# Nanobody recognition of a Flavobacterium cystatin domain-containing protein

Target, a cystatin domain-containing protein from Flavobacterium: MSNQTLASLEPIVGGWSEFQKLTVEDLLVFNKALEGYVGVKYTPTKVAIQIVAGTNYRFRCTASVPPYDDAYESVVKIIKPLEGDPYVVKITRI

Starting nanobody, numbered sequentially along the chain: DVQLVESGGGLVQPGGSLRLSCAASESISSFNAMAWYRQGPGEQRELVAVIGIWDITVYADSVKGRFTISRDNAKNMVYLLMSNLRPEDTAVYYCNRDGTPPWGQGTQVTVSS

Predicted structure:
């Protein structure tokens, strides 16, 4: 499974949140991390976060390959370090 | 650096509508995301709408259902259609790529009776 670093900075110490709707900030993180990813349309629908030194993300997405309408579910795991740009750790089809 | 020029602001009554425009100096088709921010009097700049890859959008709760972000990559334009405006929407509005400099001059929206 993914290699995640756990550190706490918020009231939810090292734990994962429930899956919830994306904030505007979450979408910016998602889009920045997916720079360079092409071909598959990942539409994030929910996100869970884990506060560490930075923030770890699990984006639940529907995924499809345009122009085809067939869709499947994936989880896109992203790390946003305290300094530097967010990046994709792993994409898992579910 | 991309230069961004916001326009379309003005004075409008509560319940009114405005369409803001953002002209970019270079192609925005290579940017995964564009966003609108606003800064009210004495306040920090806040993110209100994001349009990302595949034109997927997310809105701040305070504007959801009233604002629509869009873009036209061929024209290097980003838009914010604002409807049902409220006095608390009064702010200078800025477009930006990811919340980092450079910022444009912004466009003032004033919602007042």
């Amino acid at each position: 499974m993914s290699n995640q670093t756990l550190a706490s900075l918020e009231p939810i110490v090292g734990g994962w949140s429930e899956f919830q709707k994306l904030t505007v900030e979450d979408l910016l993180v998602f889009n920045k991390a997916l720079e360079g990813y092409v071909g598959v349309k990942y539409t994030p629908t929910k996100v869970a976060i884990q506060i560490v030194a930075g923030t770890n993300y699990r984006f639940r997405c529907t995924a499809s390959v345009p122009p085809y309408d067939d869709a499947y579910e994936s989880v896109v795991k992203i790390i946003k370090p305290l300094e530097g740009d967010p990046y994709v750790v792993k994409i898992t089809r579910i | 650096d991309v230069q961004l020029v916001e326009s379309g602001g003005g004075l409008v009554q509560p319940g009114g509508s405005l369409r803001l425009s953002c002209a970019a100096s270079e192609s925005i088709s290579s940017f995964n995301a564009m966003a609108w921010y606003r800064q009210g009097p004495g306040e920090q700049r806040e993110l209100v709408a994001v349009i990302g890859i595949w034109d997927i959008t997310v809105y701040a709760d305070s504007v959801k259902g009233r604002f629509t972000i869009s873009r036209d990559n061929a024209k290097n334009m980003v838009y914010l259609l604002m409807s049902n405006l409220r006095p608390e929407d009064t702010a200078v509005y800025y477009c930006n790529r990811d919340g980092t400099p450079p910022w444009g001059q912004g466009t003032q929206v004033t919602v007042s009776s």

All structures and outcomes here are computational predictions about the binding interface, not measurements.

## 1. Val50Arg and Gly52Asp

If Val50Arg and Gly52Asp are introduced into the binder's CDR2, predicted binding becomes much weaker than for the baseline, the best design so far. Val50 rests against the target's helical Val24, Leu27 and Leu28, while Gly52 grazes its Asn31. The mutant has no reliable pose. Burying charge in this close, largely nonpolar fit is probably costly, though either edit could be responsible.

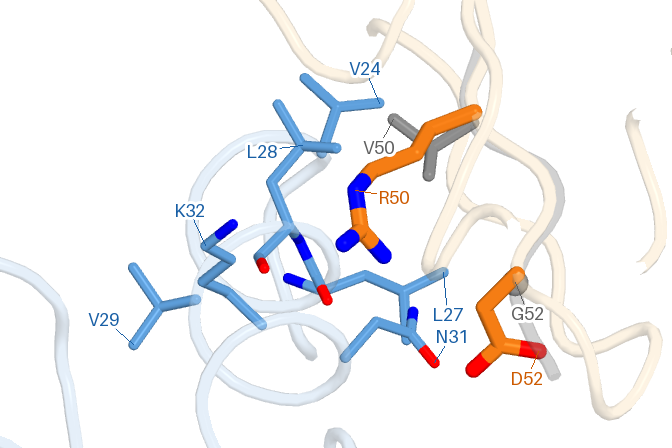
Val50Arg and Gly52Asp laid onto the baseline pose near target Val24, Leu27, Leu28 and Asn31, with old side chains gray, new ones orange and target residues blue. These views use one predicted model apiece and draw its polar contacts as dashes; a bond that most other predictions lack is treated as absent in the text.

## 2. Val50Leu and Arg97Asn

The Val50Leu/Arg97Asn mutant's predicted affinity falls sharply. Leucine enlarges the side chain facing the target's Val24, Leu27 and Leu28. In CDR3, asparagine removes a charge that pairs with target Glu35 but also lies near the like-charged Lys32. No dependable complex emerges, and this mutant cannot separate the two effects.

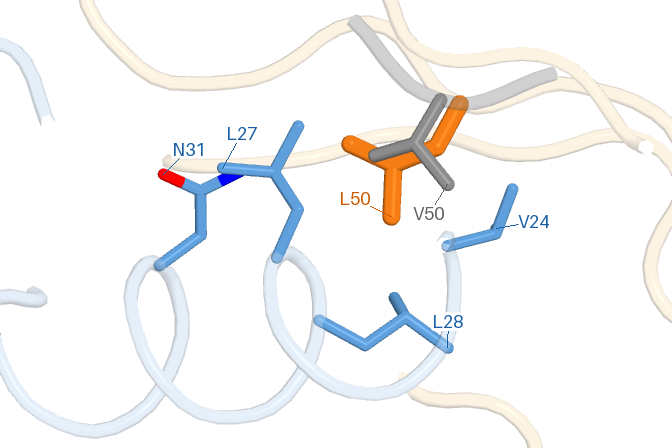
Val50Leu beside target Val24, Leu27, Leu28 and Asn31.

## 3. Gly52Gln

Assessed against the target, the Gly52Gln mutant is predicted to bind far less strongly than the baseline. Glycine only brushes the target's Asn31, and with glutamine the binder finds no convincing placement. Having no side chain may be what lets this part of CDR2 approach the helix.

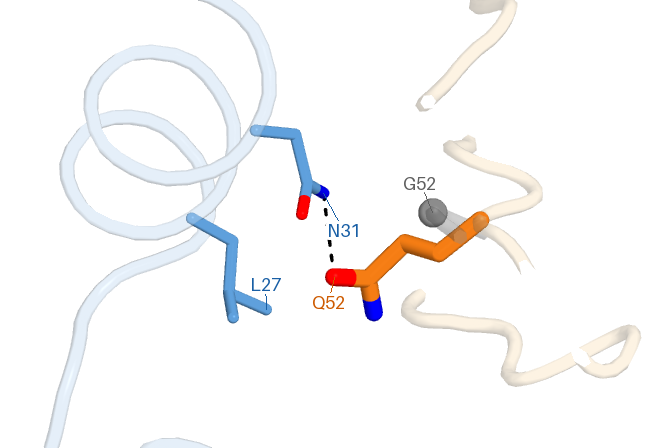
Gly52Gln near target Leu27 and Asn31.

## 4. Thr100Arg

With Thr100Arg in CDR3, predicted binding improves. Threonine makes no lasting contact, whereas the longer, positive arginine forms a salt bridge with Asp85 in a target loop. Meanwhile the binder's Arg97 loses both its bridge to Glu35 and its unfavorable proximity to Lys32. The exchange appears worthwhile, and this mutant becomes the baseline.

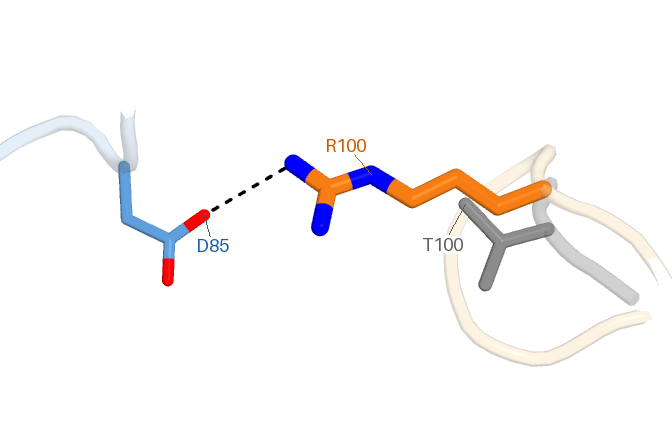
Thr100Arg with target Asp85.

## 5. Val50Leu

The computed affinity of the Val50Leu mutant drops steeply. Valine's fit against the target's Val24, Leu27 and Leu28 gives way to an uncertain pose. Made alone, the edit shows that staying hydrophobic is insufficient: leucine's extra carbon and different branching probably do not fit.

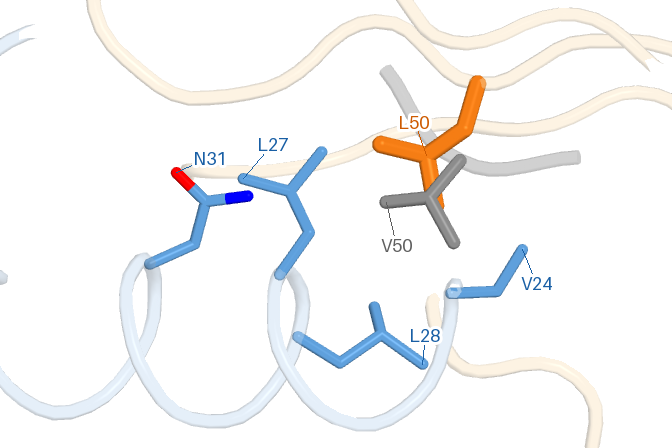
Val50Leu facing target Val24, Leu27, Leu28 and Asn31.

## 6. Val50Lys

The Val50Lys mutant is expected to bind far more weakly than the baseline. It puts a long, charged side chain where valine meets the same nonpolar patch, and no credible pose results. Arginine, leucine and lysine all reach farther than valine, suggesting a shared problem of space.

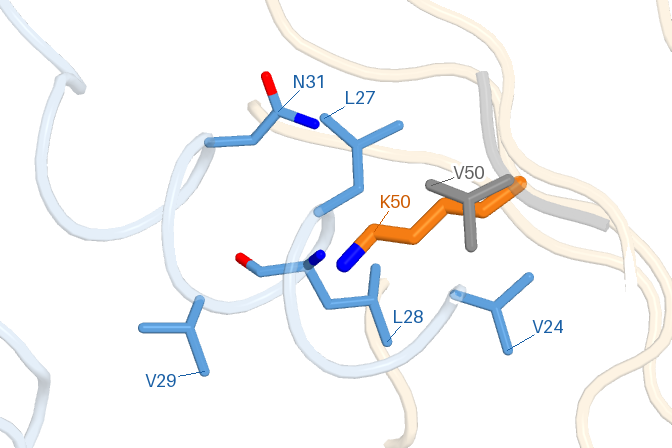
Val50Lys laid onto the baseline pose near target Val24, Leu27, Leu28, Val29 and Asn31.

## 7. Gly52Ser and Trp54Arg

If Gly52Ser and Trp54Arg enter CDR2 together, predicted binding weakens greatly. Trp54 lies against the target's Lys41 and Pro66, so arginine would swap a broad ring for a positive charge beside a lysine. Serine adds bulk near target Asn31. The pose is unresolved, and either edit may be the cause.

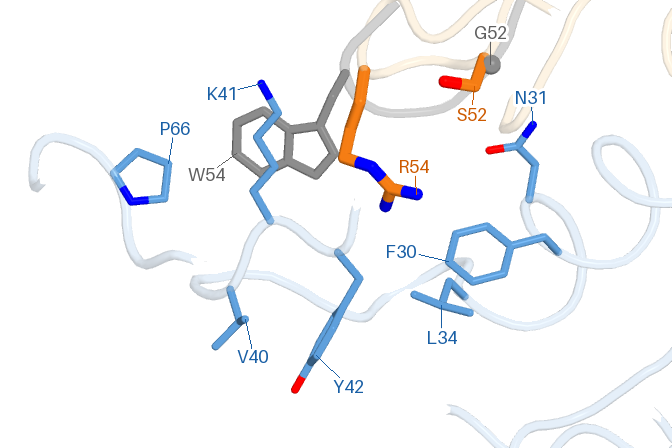
Trp54Arg and Gly52Ser laid onto the baseline pose near target Asn31, Lys41, Tyr42 and Pro66.

## 8. Tyr59His

The Tyr59His mutant's predicted affinity is essentially maintained. Both rings at this CDR2 position only skim the target's Val24, which probably explains the tolerance. The binder's Asn32 gains a hydrogen bond to the backbone of target Leu34 without evident benefit, and the baseline keeps Tyr59.

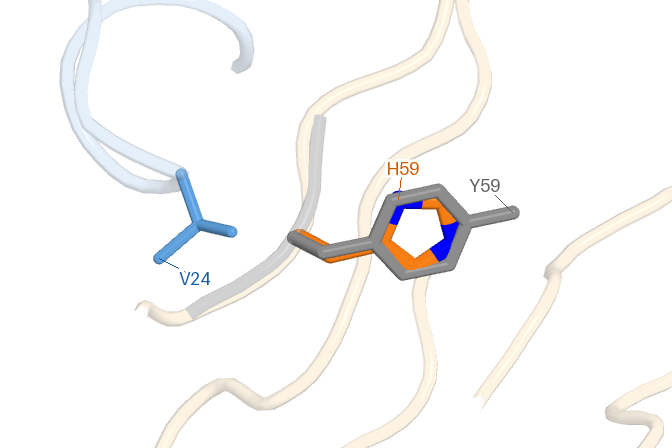
Tyr59His beside target Val24.

## 9. Arg97Lys

The Arg97Lys mutant is predicted to bind more strongly than the baseline. By now Arg97 only grazes the target's Leu28, and lysine makes no persistent contact, so the benefit seems indirect. In CDR1, Phe31 gains a backbone hydrogen bond to target Asn31 and settles against Val38, although the binder's Asp98 also comes near the like-charged Glu35. Lys97 joins Arg100 in the baseline.

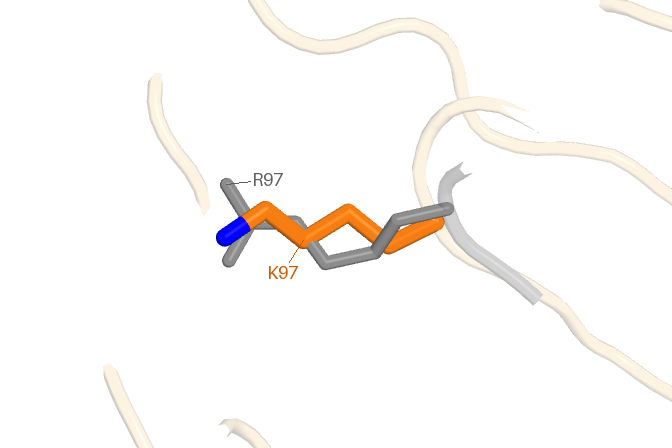
Arg97Lys, with no target residue close enough to be drawn.

## 10. Thr57Ile

With Thr57Ile in CDR2, predicted binding stays about the same. Threonine and isoleucine each make only glancing contact with the target's Leu27, so the added hydrophobicity apparently has little to act on. The edit is not retained.

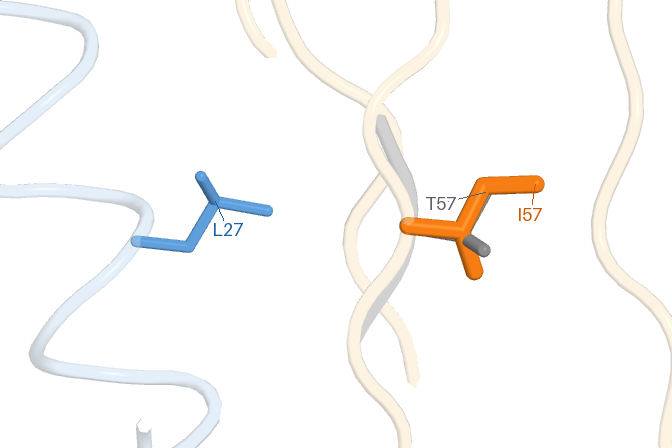
Thr57Ile near target Leu27.

## 11. Arg100Lys

Predicted affinity decreases for the Arg100Lys mutant. Lysine keeps the salt bridge to target Asp85 and remains near the positive Lys32, but loses arginine's packing against that residue. Relief of the repulsion between binder Asp98 and target Glu35 does not compensate. Arginine's broad, flat guanidinium group seems to supply useful surface as well as charge.

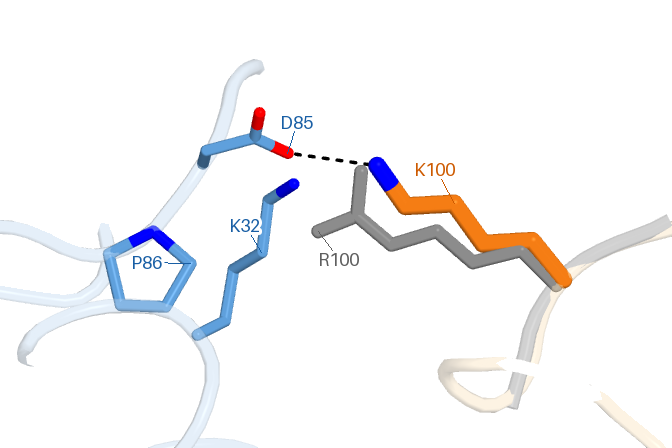
Arg100Lys among target Lys32, Asp85 and Pro86.

## 12. Ile56Tyr

The Ile56Tyr mutant is computed to bind much less strongly than the baseline. Isoleucine in CDR2 touches the target's Leu27 and Thr43. Tyrosine keeps these contacts, reaches Pro44 and hydrogen-bonds to its backbone, but the binder's Phe31 leaves target Val38. The local gains do not explain the result; the larger ring may shift the binder at a cost elsewhere.

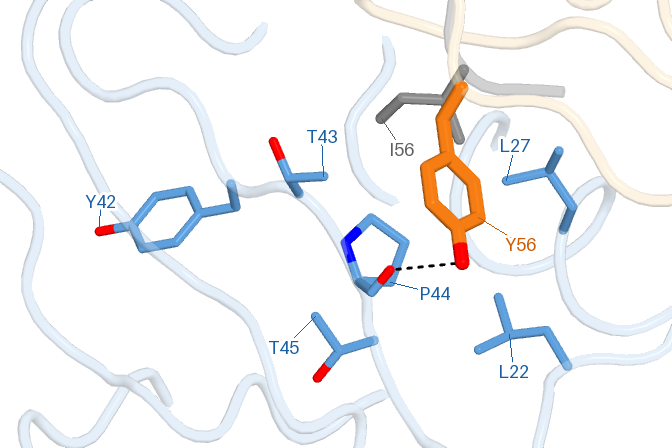
Ile56Tyr near target Leu27, Thr43 and Pro44.

## 13. Asn32Leu and Arg100Leu

If the binder receives Asn32Leu and Arg100Leu, predicted binding deteriorates greatly. Asn32 in CDR1 lightly touches the target's Asn31 and Glu35, while Arg100 bridges to Asp85 and leans on Lys32. The mutant yields no trustworthy pose. Leucine can neither form that salt bridge nor complement these polar surroundings, but each edit's share is unknown.

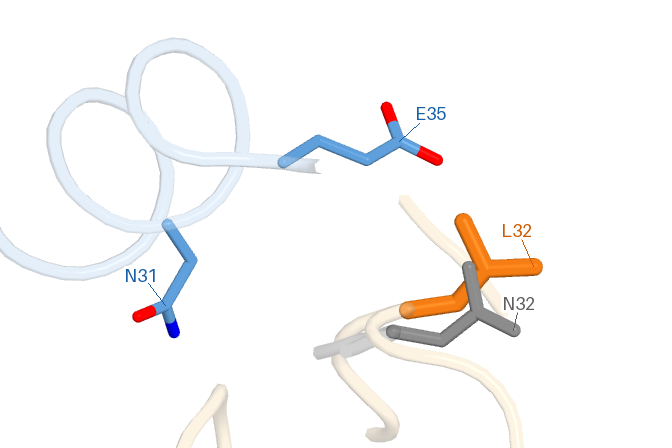
Asn32Leu beside target Asn31 and Glu35.

## 14. Val58Ile

The Val58Ile mutant's modelled affinity falls markedly. Valine in CDR2 nestles against the target's Leu22, Thr23, Val24 and Leu27, where a loop enters the helix. Isoleucine loses Thr23 and keeps the rest. That small change hardly accounts for so large an effect, though the extra methyl group may disturb a tight fit.

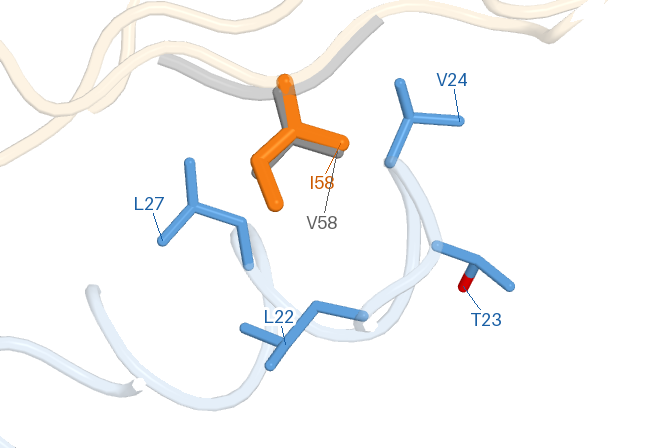
Val58Ile against target Leu22, Thr23, Val24 and Leu27.

## 15. Ala33Ile

The Ala33Ile mutant is predicted to bind far less strongly than the baseline. Alanine in CDR1 touches the target's Asn31, and isoleucine extends to Leu28 and Lys32 too. However, binder Val58 loses target Leu22, Arg100 stops resting on Lys32, and Asp98 moves away from Glu35. The larger side chain plausibly acts as a wedge, loosening contacts elsewhere.

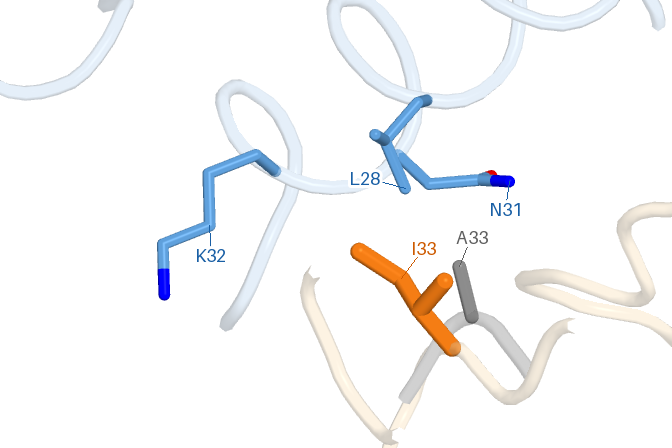
Ala33Ile against target Leu28, Asn31 and Lys32.

## 16. Phe31Val

With Phe31Val in CDR1, predicted binding weakens greatly. Phenylalanine lies against the target's Val38 while its backbone hydrogen-bonds to target Asn31. Valine sustains neither contact, perhaps because it is too short to reach the loop and steady the backbone. The binder's Arg100 also loses its packing with Lys32.

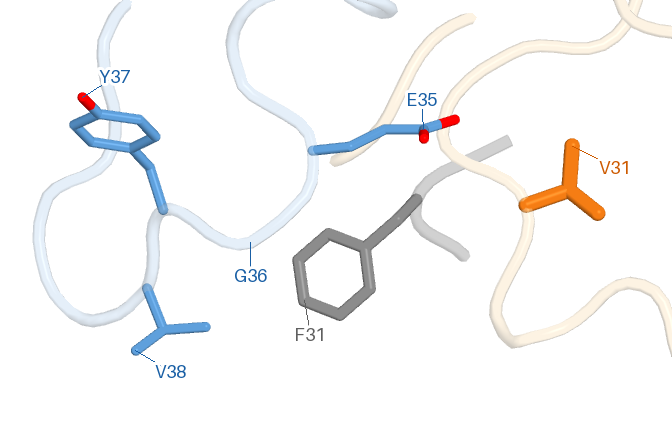
Phe31Val beside the target loop from Glu35 to Val38.

## 17. Asp98Tyr

The Asp98Tyr mutant's predicted affinity drops sharply. Aspartate in CDR3 sits near the target's Glu35, so removing its charge might seem helpful, yet tyrosine leaves the binder without a well-defined pose. The ring may be too bulky, or the aspartate may help offset the nearby positive charge of target Lys32.

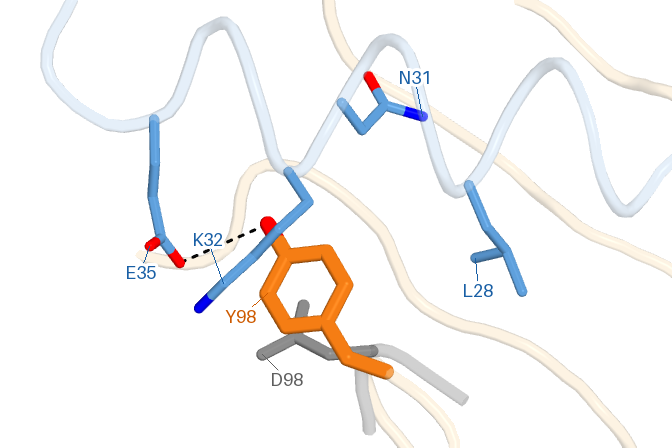
Asp98Tyr near target Leu28, Asn31, Lys32 and Glu35.

## 18. Phe31Trp

The Phe31Trp mutant is expected to bind much more weakly than the baseline. Like valine, tryptophan loses the contact with target Val38 and the backbone bond to Asn31, and the binder's Arg100 withdraws from Lys32. A smaller and a larger hydrophobic residue fare similarly, suggesting that fit to this loop matters more than nonpolar area.

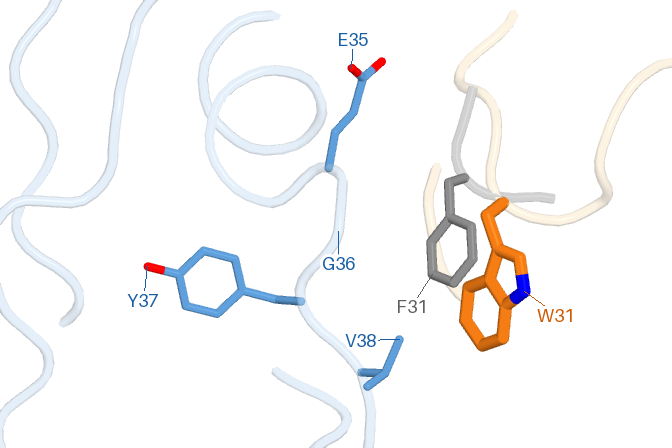
Phe31Trp beside the target loop from Glu35 to Val38.

## 19. Phe31Gln and Ile53Met

If Phe31Gln and Ile53Met are introduced together, predicted binding improves greatly. Gln31 gives up the contact with target Val38, but keeps the backbone bond to Asn31 and adds hydrogen bonds to the backbone of Gly36 and Tyr37. In CDR2, Met53 preserves isoleucine's backbone bond to target Asn31 and also lies against Asn31 and Leu34. The binder's Asp98 gains packing with target Lys32.

An amide suits exposed loop backbone, and flexible methionine can follow a helix surface, so both edits may contribute. Neither is tested alone, and both are carried forward.

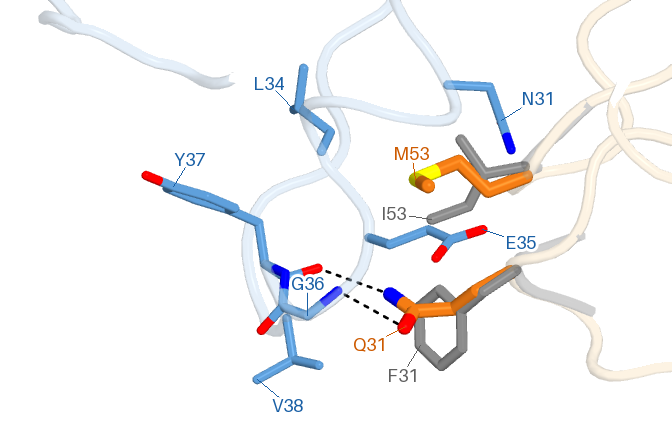
Phe31Gln and Ile53Met near target Asn31, Leu34, Gly36, Tyr37 and Val38.

## The resulting design

The best design overall carries Phe31Gln, Ile53Met, Arg97Lys and Thr100Arg. Its interface is modelled with confidence, and it is predicted to bind far more strongly than the starting nanobody.

Final sequence: DVQLVESGGGLVQPGGSLRLSCAASESISSQNAMAWYRQGPGEQRELVAVIGMWDITVYADSVKGRFTISRDNAKNMVYLLMSNLRPEDTAVYYCNKDGRPPWGQGTQVTVSS

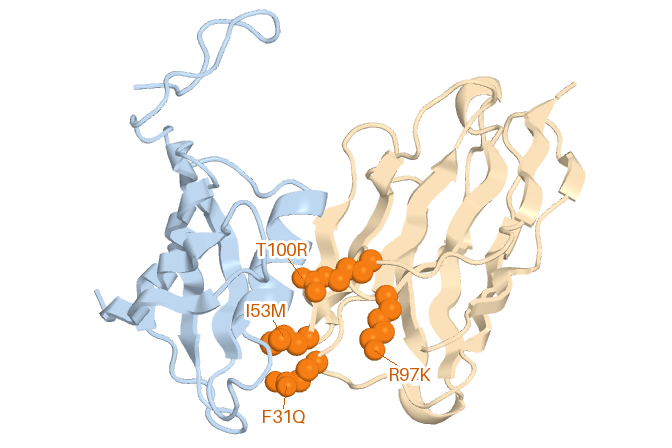
The final complex, with the target pale blue, the binder pale orange and side chains that differ from the start as orange spheres.

## What this target wants from a binder

The predictions favor a closely fitted nonpolar surface against the target's Val24, Leu27 and Leu28, supplied by the binder's framework Leu47 together with Val50, Ile56 and Val58. Trp54 extends it to target Lys41 and Pro66. Valine is preferred at 50 and 58, where even conservative enlargement is costly, and the binder does best with little bulk near target Asn31, keeping Ala33 and Gly52.

Around that core, the models favor specific polar pairing. The backbones of binder residues 31 and 53 hydrogen-bond to target Asn31. Glutamine at 31, bonding to the Gly36 and Tyr37 backbone, and methionine at 53, covering Leu34, are favored as a pair. In CDR3, Arg100 bridges to target Asp85 and outperforms lysine, while Asp98 forms a salt bridge with Lys32 in the final complex. Lysine is preferred to arginine at 97, apparently indirectly.

Binder positions 57 and 59 tolerate the edits tried but gain nothing. The predictions argue against longer or charged side chains in the core, valine or tryptophan at 31, and tyrosine at 56 or 98, even where a larger residue adds contacts of its own.